Substitutions in a nanobody designed against Fusobacterium thioredoxin

The nanobody covered a surface of Fusobacterium thioredoxin made mostly of loops, where an exposed tryptophan lay beside the redox-active cysteine motif. Every structure and binding effect described here was computed, and none was measured.

Target sequence: MSSLINLNEITFKEEVINNKGIVIVDFWAEWCGPCKVLAPILEEISEEGKVKIYKVNVDENPSLAGQFGIKSIPTMVVFENGIRVDQVVGLRPKEEIKEKLAAY

Starting nanobody: QVQLVESGGGLVQAGGSLRLSCAASGFTSPIAAMHWYRQAPGKEREWVAAIYVADGSTHYADSVKGRFTISRDNAKNTVYLQMNSLKPEDTAVYYCNVGVDPSPYMVELYWGQGTQVTVSS

Co-folded model of the target and the binder:
Amino acid sequence: MSSLINLNEITFKEEVINNKGIVIVDFWAEWCGPCKVLAPILEEISEEGKVKIYKVNVDENPSLAGQFGIKSIPTMVVFENGIRVDQVVGLRPKEEIKEKLAAY
Amino acid sequence: QVQLVESGGGLVQAGGSLRLSCAASGFTSPIAAMHWYRQAPGKEREWVAAIYVADGSTHYADSVKGRFTISRDNAKNTVYLQMNSLKPEDTAVYYCNVGVDPSPYMVELYWGQGTQVTVSS
């Protein structure tokens, strides 16, 4: 199971802003080592089927990254009903991420 | 103190050339990627070019391929954008952006203040 879907500004609105549930967006870049370590962890969490997880490449989407104040990557932003309710900056163990998400 | 300072902008006639520079200073961690972005009046900021330090690869937006060349000087921590065959639609503020790798847990992103490029017809 290869990858989570990368969003652009149009698909971000469709999949995140217009989503009535809990959505995680992982802000990342190809040259970012810690981002590559986080990716398989997020794939495992996504495969458990309890939360939708998308990616946004900050090199390709600077305006979107700027809207959410992304100054470090990876950054996982938590959306509930299309509204940012939390974020996690930096690489974290799988269980720490899952514990954070359980609150929603 | 970390600084990114762009220079080399100015007014040029269509068909002309400019060379932009971005000098990075005060970084204590390795730079992992260097980029140029631009923002025309009333438009969203858009990516122009990137150089990835690990493999030296360069990448370009379709609108500038064949006309713009990104390069870097490792000794000076400086990235350049050679802009040839300039068009009026290249008129924008050009921004330098770098990604810095300070830890195994995250990388940091830094922006310069920008340099104006104006291409007259």
């Amino acid at each position: 199971m290869s990858s989570l879907i990368n969003l652009n500004e149009i698909t971000f609105k469709e999949e995140v802003i217009n989503n009535k549930g809990i959505v995680i967006v992982d802000f990342w870049a190809e040259w970012c080592g810690p981002c590559k370590v986080l990716a398989p962890i997020l794939e495992e969490i996504s495969e458990e089927g309890k939360v939708k997880i998308y990616k946004v490449n900050v090199d390709e989407n600077p305006s979107l990254a700027g809207q959410f104040g992304i100054k470090s990557i990876p950054t996982m932003v938590v959306f509930e009903n299309g509204i940012r309710v939390d974020q996690v900056v930096g690489l974290r163990p799988k269980e720490e991420i899952k514990e954070k998400l359980a609150a929603y | 103190q970390v600084q990114l300072v762009e220079s080399g902008g100015g007014l040029v006639q269509a068909g002309g050339s400019l060379r932009l520079s971005c000098a990075a200073s005060g970084f204590t961690s390795p730079i992992a990627a260097m980029h140029w972005y631009r923002q025309a009046p009333g438009k969203e900021r858009e990516w122009v070019a990137a150089i990835y330090v690990a493999d030296g690869s360069t990448h370009y937006a379709d609108s500038v391929k064949g006309r713009f060349t990104i390069s870097r000087d490792n000794a000076k921590n400086t990235v350049y954008l050679q802009m040839n065959s300039l068009k009026p639609e290249d008129t924008a503020v050009y921004y330098c952006n770098v990604g810095v790798d300070p830890s195994p847990y995250m990388v940091e992103l830094y922006w310069g203040q920008g340099t104006q490029v104006t291409v007259s017809s």

Residues are numbered sequentially along each chain, without an antibody numbering scheme. The binder's CDR1 and CDR2 loops met target Trp31, its CDR3 ran past target Pro34, Lys71, Ile73 and Leu91, and its framework reached target Asp59, Pro62 and Ser63. Each round altered the binder and compared it with the parent, the best design up to then.

Round 1. Methionine 106 to proline changed a CDR3 residue that brushed target Pro34, Ser72 to Pro74, Val89 and Gly90. The prediction was a much worse binder, and the parent stayed. The variant could not be placed reliably. Proline restricts the backbone and lacks an amide hydrogen, so it may have distorted the stretch between binder Tyr105 and Val107, both hydrogen-bonded to the target's backbone.

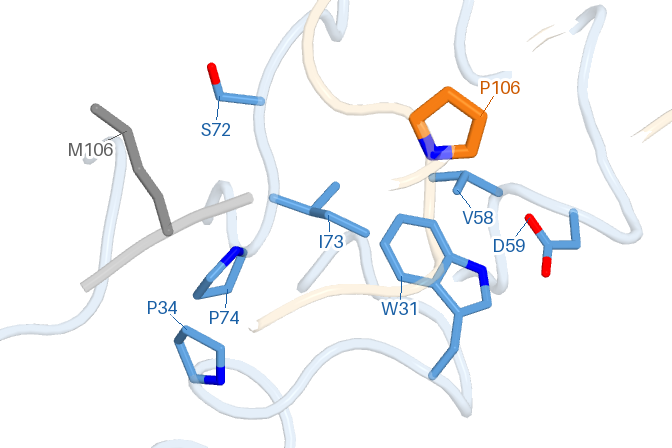
Methionine 106 to proline, overlaid on the parent's pose near target Pro34, Ser72 and Ile73, with the old side chain gray, the new one orange and target residues blue. These views use one predicted model apiece and draw its polar contacts as dashes; the text counts only contacts that most of the models share.

Round 2. Glycine 99 to tyrosine came with valine 107 to leucine, both in CDR3. Gly99 grazed target Trp31, while Val107 nestled among target Trp31, Cys32, Pro34 and Ile73, bonding backbone to backbone with Ile73. Modelled binding fell far below the parent's, and the pair was dropped. No dependable pose emerged. Either larger residue could have crowded the space around Trp31.

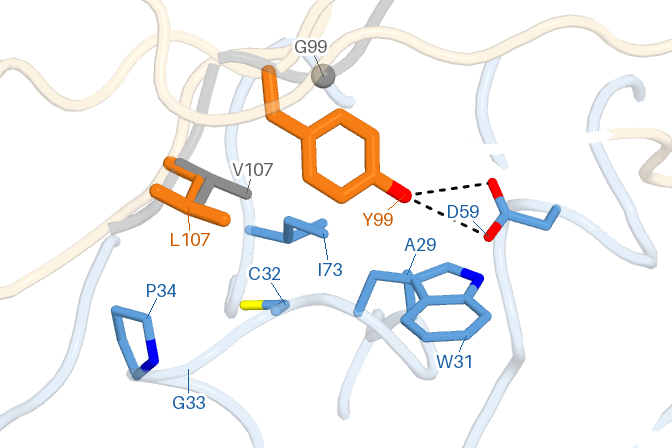
Glycine 99 to tyrosine and valine 107 to leucine, near target Trp31, Cys32 and Ile73.

Round 3. Alanine 32 to methionine in CDR1 accompanied aspartate 101 to leucine in CDR3. Ala32 rested against target Trp31, and Asp101 had no lasting target contact. The target was predicted to find this variant a tighter partner, and it became the parent. Met32 still met Trp31, and Leu101 lay against target Pro34, which binder Val107 released. Added nonpolar surface plausibly suited both rings, though neither substitution could be credited alone.

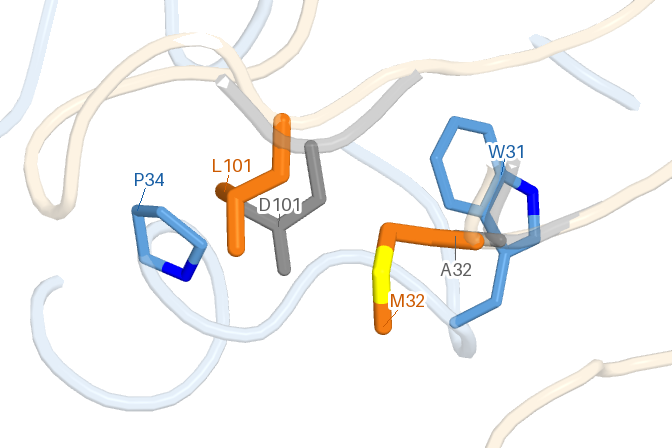
Alanine 32 to methionine and aspartate 101 to leucine, with target Trp31 and Pro34.

Round 4. Tyrosine 105 to alanine was paired with leucine 109 to serine in CDR3. Tyr105 leaned on target Leu91, and Leu109 on target Trp31, Lys71 and Ile73; their backbones bonded to Leu91 and Lys71, respectively. The variant was a far weaker predicted hit than the parent and was discarded. It docked differently, with Ala105 skimming target Pro62 and Ser109 retaining only Trp31. Shrinking both side chains probably removed support for the original arrangement.

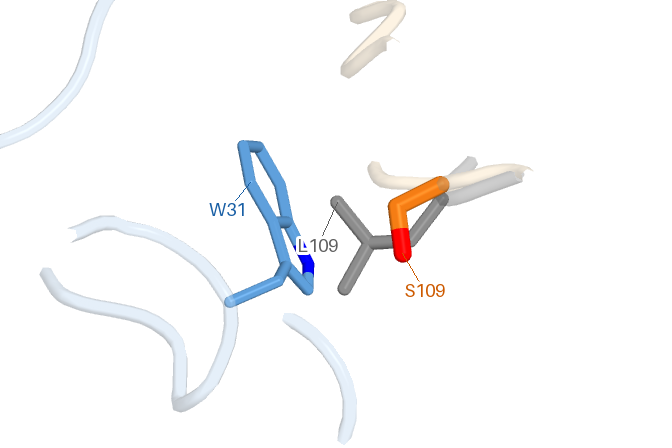
Leucine 109 to serine beside target Trp31, with the parent overlaid on the variant's pose.

Round 5. Histidine 35 to leucine replaced a CDR1 residue that, in this parent, lay against target Trp31 and hydrogen-bonded to it and to target Asp59. The result was a better predicted binder, which was carried forward. Leu35 kept the Trp31 contact without those bonds, and binder Tyr37 lost its bond to the Asp59 backbone. A nonpolar fit against the indole ring seemingly outweighed polar bonds, which must repay the cost of shedding water.

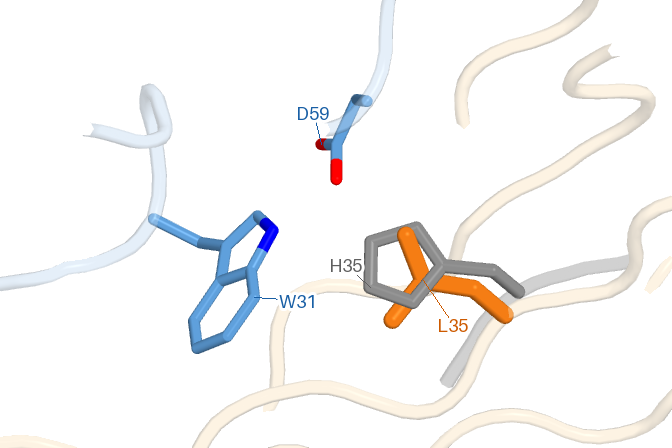
Histidine 35 to leucine, with target Trp31 and Asp59.

Round 6. Tyrosine 52 to phenylalanine removed the hydroxyl from a CDR2 ring lying against target Glu30 and Trp31. Per the model, binding moved sharply downward, so tyrosine was retained. Phe52 touched the same residues, leaving the loss unexplained by contacts. The hydroxyl may have suited the polar surroundings of Glu30, although no hydrogen bond to the target was seen.

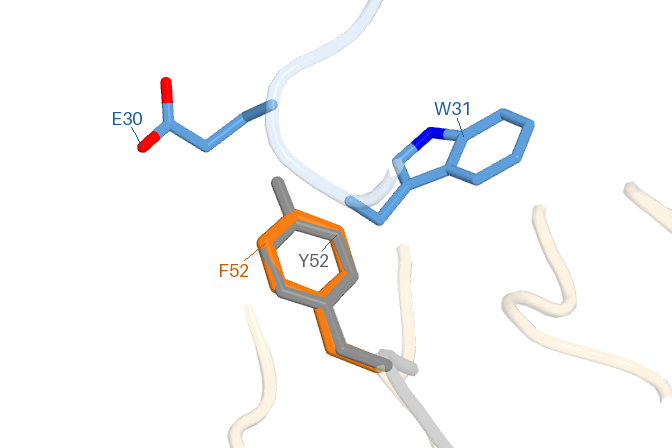
Tyrosine 52 to phenylalanine, with target Glu30 and Trp31.

Round 7. Tyrosine 52 to arginine was combined with proline 104 to isoleucine. Tyr52 covered target Glu30 and Trp31, while Pro104 in CDR3 lightly met target Pro34 and Leu91. The target was expected to find this a much looser partner, and the parent stood. The modelled placement was uncertain. Arginine might in principle pair with Glu30, but losing the tyrosine, or the proline's stiffening of CDR3, may have mattered more.

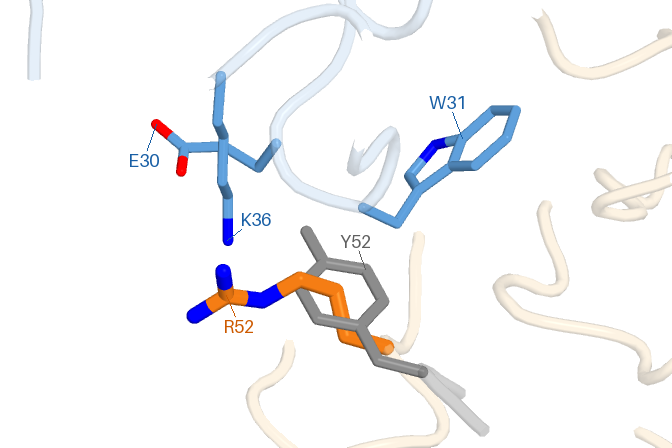
Tyrosine 52 to arginine, near target Glu30, Trp31 and Lys36.

Round 8. Valine 107 to threonine and leucine 109 to valine altered residues that both contacted target Trp31 and Ile73 and bonded to the target's backbone. This was a much weaker computed hit than the parent and was set aside. No convincing complex formed. Threonine puts a hydroxyl in a greasy site and valine has less reach than leucine, so either could have spoiled the fit.

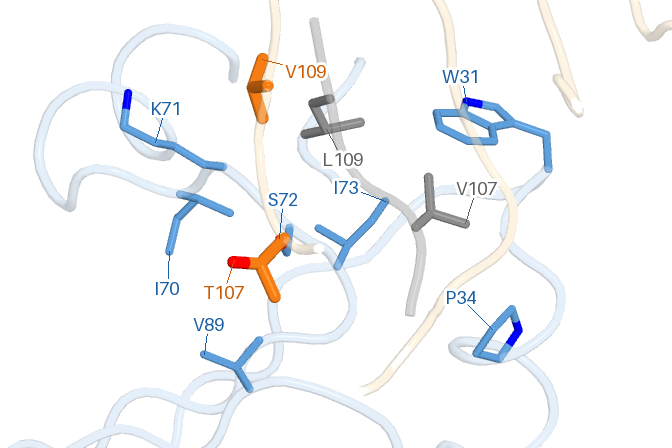
Valine 107 to threonine and leucine 109 to valine, overlaid on the parent's pose near target Trp31, Lys71 and Ile73.

Round 9. Methionine 106 to glutamine came with glutamate 108 to serine. Met106 brushed the target around Pro34, Ile73 and Val89, and Glu108 grazed target Lys71 and Ser72. The pair gave a far worse predicted binder and was not kept. Neither new residue held a steady contact, and the pose shifted. Binder Tyr37 left target Asp59 and Pro62 to bond with the Trp31 backbone, while binder Glu44 moved away from the like-charged target Glu9. Losing a weak attraction between Glu108 and Lys71 may have contributed.

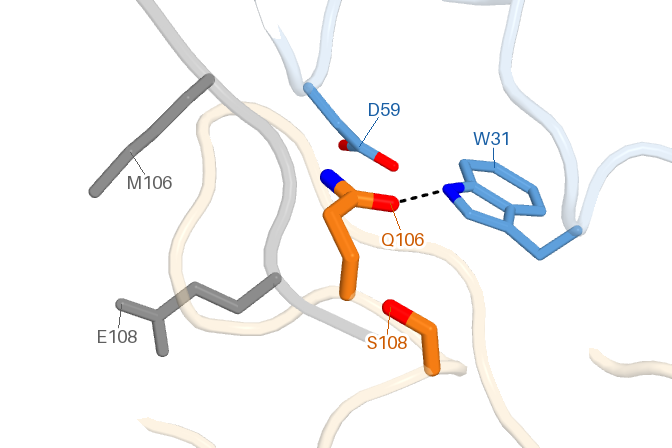
Methionine 106 to glutamine and glutamate 108 to serine, with target Trp31 and Asp59 drawn and the parent overlaid on the variant's pose.

Round 10. Tyrosine 52 to isoleucine and proline 104 to arginine revisited the ring on target Glu30 and Trp31 and the light contact with target Pro34 and Leu91. Predicted binding dropped steeply, leaving the parent in place. Ile52 reached only Trp31, while Arg104 touched the same residues as proline, just as lightly. The loss fitted a preference for tyrosine at 52, though Arg104 could have shared the blame.

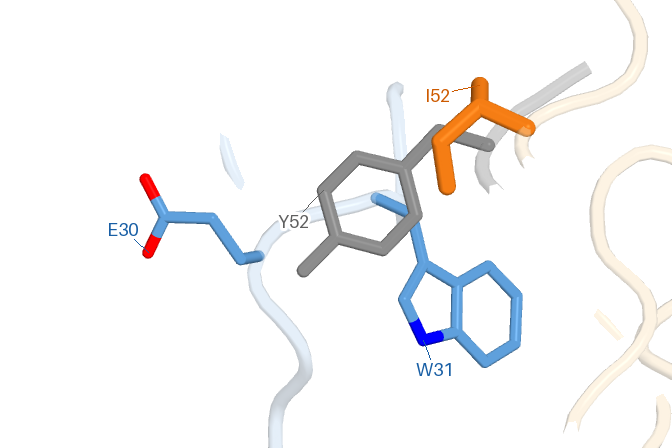
Tyrosine 52 to isoleucine, with target Glu30 and Trp31.

Round 11. Leucine 35 to tyrosine joined leucine 109 to asparagine. Both leucines pressed against target Trp31, and Leu109 also met target Lys71 and Ile73. In the model the target found this a far looser partner, and both leucines stayed. The binder had no trustworthy position. Tyrosine may have been too bulky beside Trp31, or asparagine too polar.

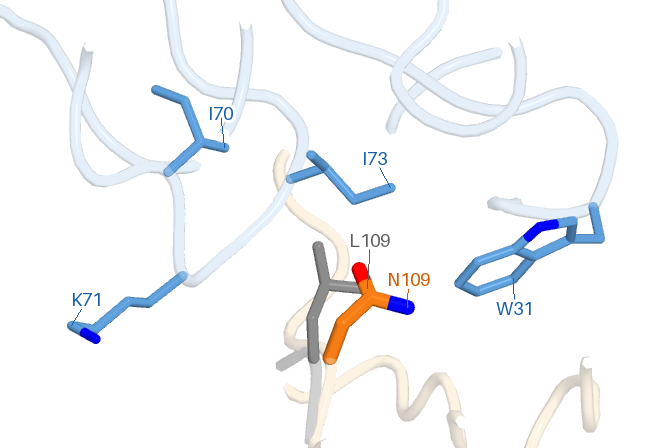
Leucine 109 to asparagine, overlaid on the parent's pose near target Trp31, Lys71 and Ile73.

Round 12. Methionine 32 to phenylalanine was tried with glycine 99 to lysine. Met32 lay against target Trp31, which Gly99 only skimmed. The variant came out a much weaker predicted hit and was rejected. Its pose could not be established. A rigid ring may have fitted less well than flexible methionine, or lysine may have forced bulk and charge into a tight space.

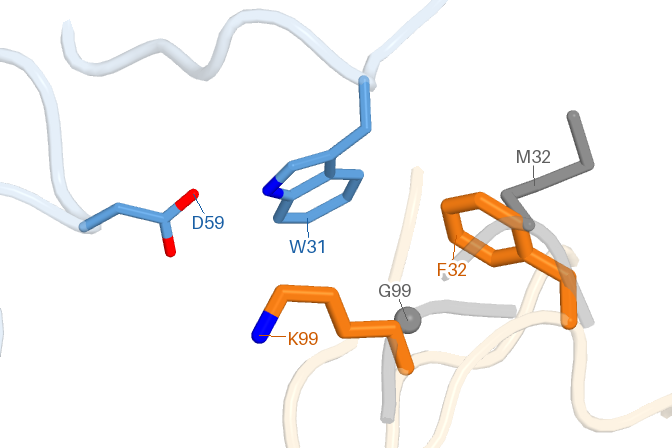
Methionine 32 to phenylalanine and glycine 99 to lysine, near target Trp31 and Asp59.

Round 13. Proline 102 to valine accompanied methionine 106 to serine in CDR3. Pro102 had no persistent target contact, and Met106 brushed target Pro34, Ser72 to Pro74, Val89 and Gly90. The prediction was a better binder, which became the parent. Val102 stayed clear of the target, Ser106 kept the light contacts except Pro74, and binder Val107 regained target Pro34. A smaller residue at 106, or a freer backbone at 102, may have let the loop settle.

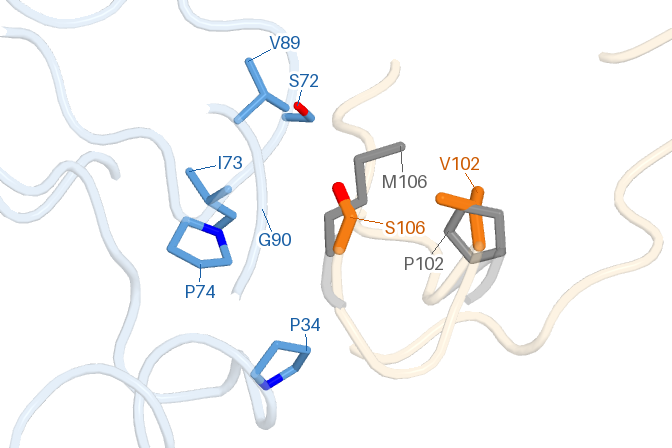
Proline 102 to valine and methionine 106 to serine, with target Pro34, Ser72, Ile73 and Val89.

Round 14. Glycine 99 to isoleucine was paired with tyrosine 105 to phenylalanine. Gly99 grazed target Trp31, and Tyr105 met target Leu91 through packing and a backbone bond. Computed binding moved far downward, and the parent was kept. No reliable pose resulted. Crowding at 99 would agree with earlier rounds, but an effect of the missing hydroxyl at 105 could not be excluded.

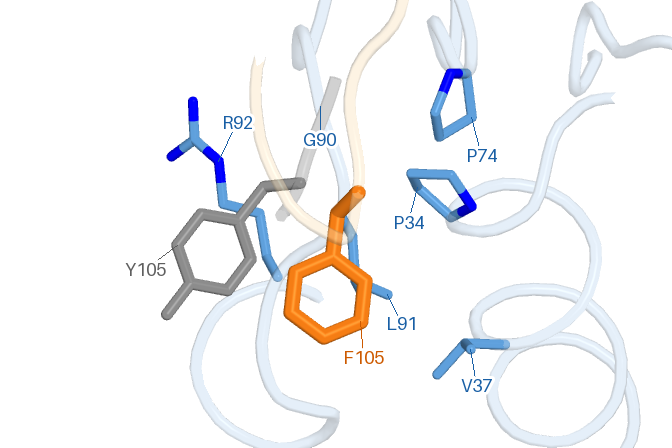
Tyrosine 105 to phenylalanine, overlaid on the parent's pose near target Pro34, Gly90 and Leu91.

Round 15. Glycine 99 to alanine and tyrosine 105 to leucine again changed the residues facing target Trp31 and Leu91, respectively. The target was predicted to find this a much looser partner, so neither was adopted. Leu105 preserved the packing and backbone bond with Leu91, Ala99 pressed on Trp31, and binder Glu108 settled against target Ser72. However, binder Met32 and Leu35 lost Trp31, and Val107 lost target Ile73. Even a methyl group at 99 may have pushed the tryptophan from its other partners, though this substitution was never isolated.

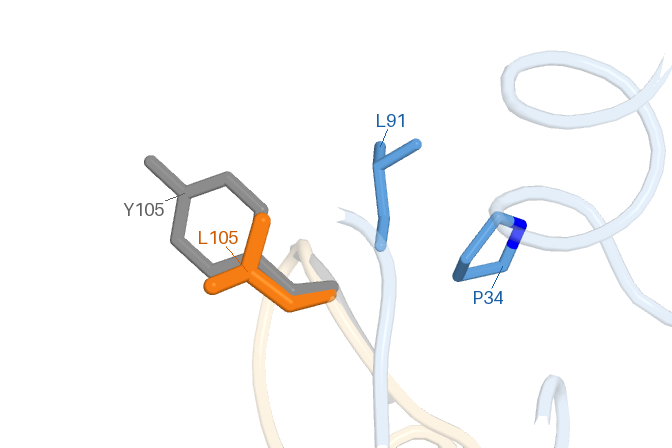
Tyrosine 105 to leucine, with target Pro34 and Leu91.

Round 16. Leucine 109 to arginine replaced the side chain lying against target Trp31, Lys71 and Ile73. The variant was a weaker predicted hit than the parent and was dropped. Arg109 kept Trp31 and the Lys71 backbone bond and reached target Val58, but no longer packed against Lys71 or Ile73. Binder Glu108 gained target Ser72, while Leu35 lost Trp31 and Val107 lost Pro34. Arginine's long stem probably only partly replaced leucine's compact nonpolar shape.

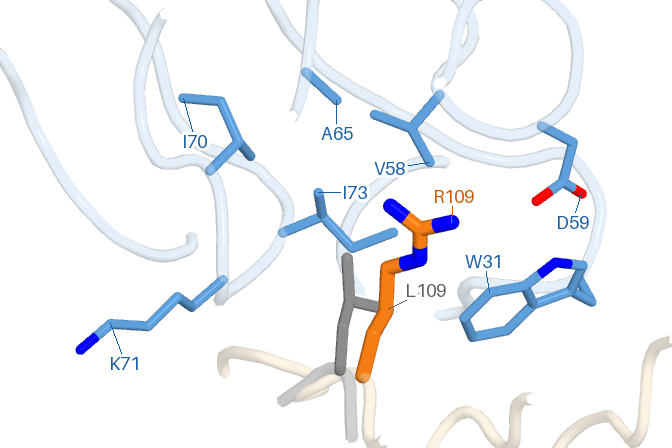
Leucine 109 to arginine, with target Trp31, Val58, Lys71 and Ile73.

The best design came from round 13 and carried Met32, Leu35, Leu101, Val102 and Ser106. Its predicted binding was far better than at the start, and its interface was modelled with confidence.

Final nanobody: QVQLVESGGGLVQAGGSLRLSCAASGFTSPIMAMLWYRQAPGKEREWVAAIYVADGSTHYADSVKGRFTISRDNAKNTVYLQMNSLKPEDTAVYYCNVGVLVSPYSVELYWGQGTQVTVSS

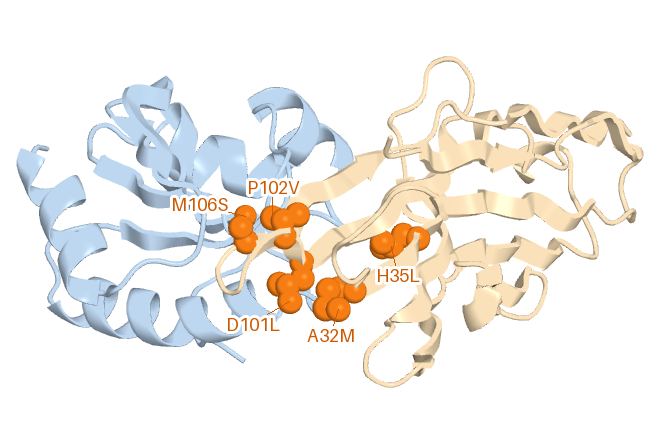
The final complex, with the target pale blue, the binder pale orange and side chains that differ from the start as orange spheres.

The predictions favored a snug, mostly nonpolar enclosure for target Trp31, built from binder Met32, Ala33, Leu35, Tyr52, Val107 and Leu109. Single substitutions gave the firmest evidence: leucine over histidine at 35, tyrosine over phenylalanine at 52, and leucine over arginine at 109. In CDR3, the favored design laid Leu101 on target Pro34 and bonded the backbones of Tyr105, Val107 and Leu109 to target Leu91, Ile73 and Lys71. Framework Tyr37 and Glu44, never varied, supplied hydrogen bonds to target Asp59 and Ser63.

Position 106 accepted a small serine alongside Val102, but the predictions argued against proline there. They also discouraged replacing Tyr52 or putting short or polar residues at 109. Every variant that altered Gly99, Pro104, Tyr105, Val107 or Glu108 fared much worse in the model, always with a second substitution, so keeping those residues was the cautious reading.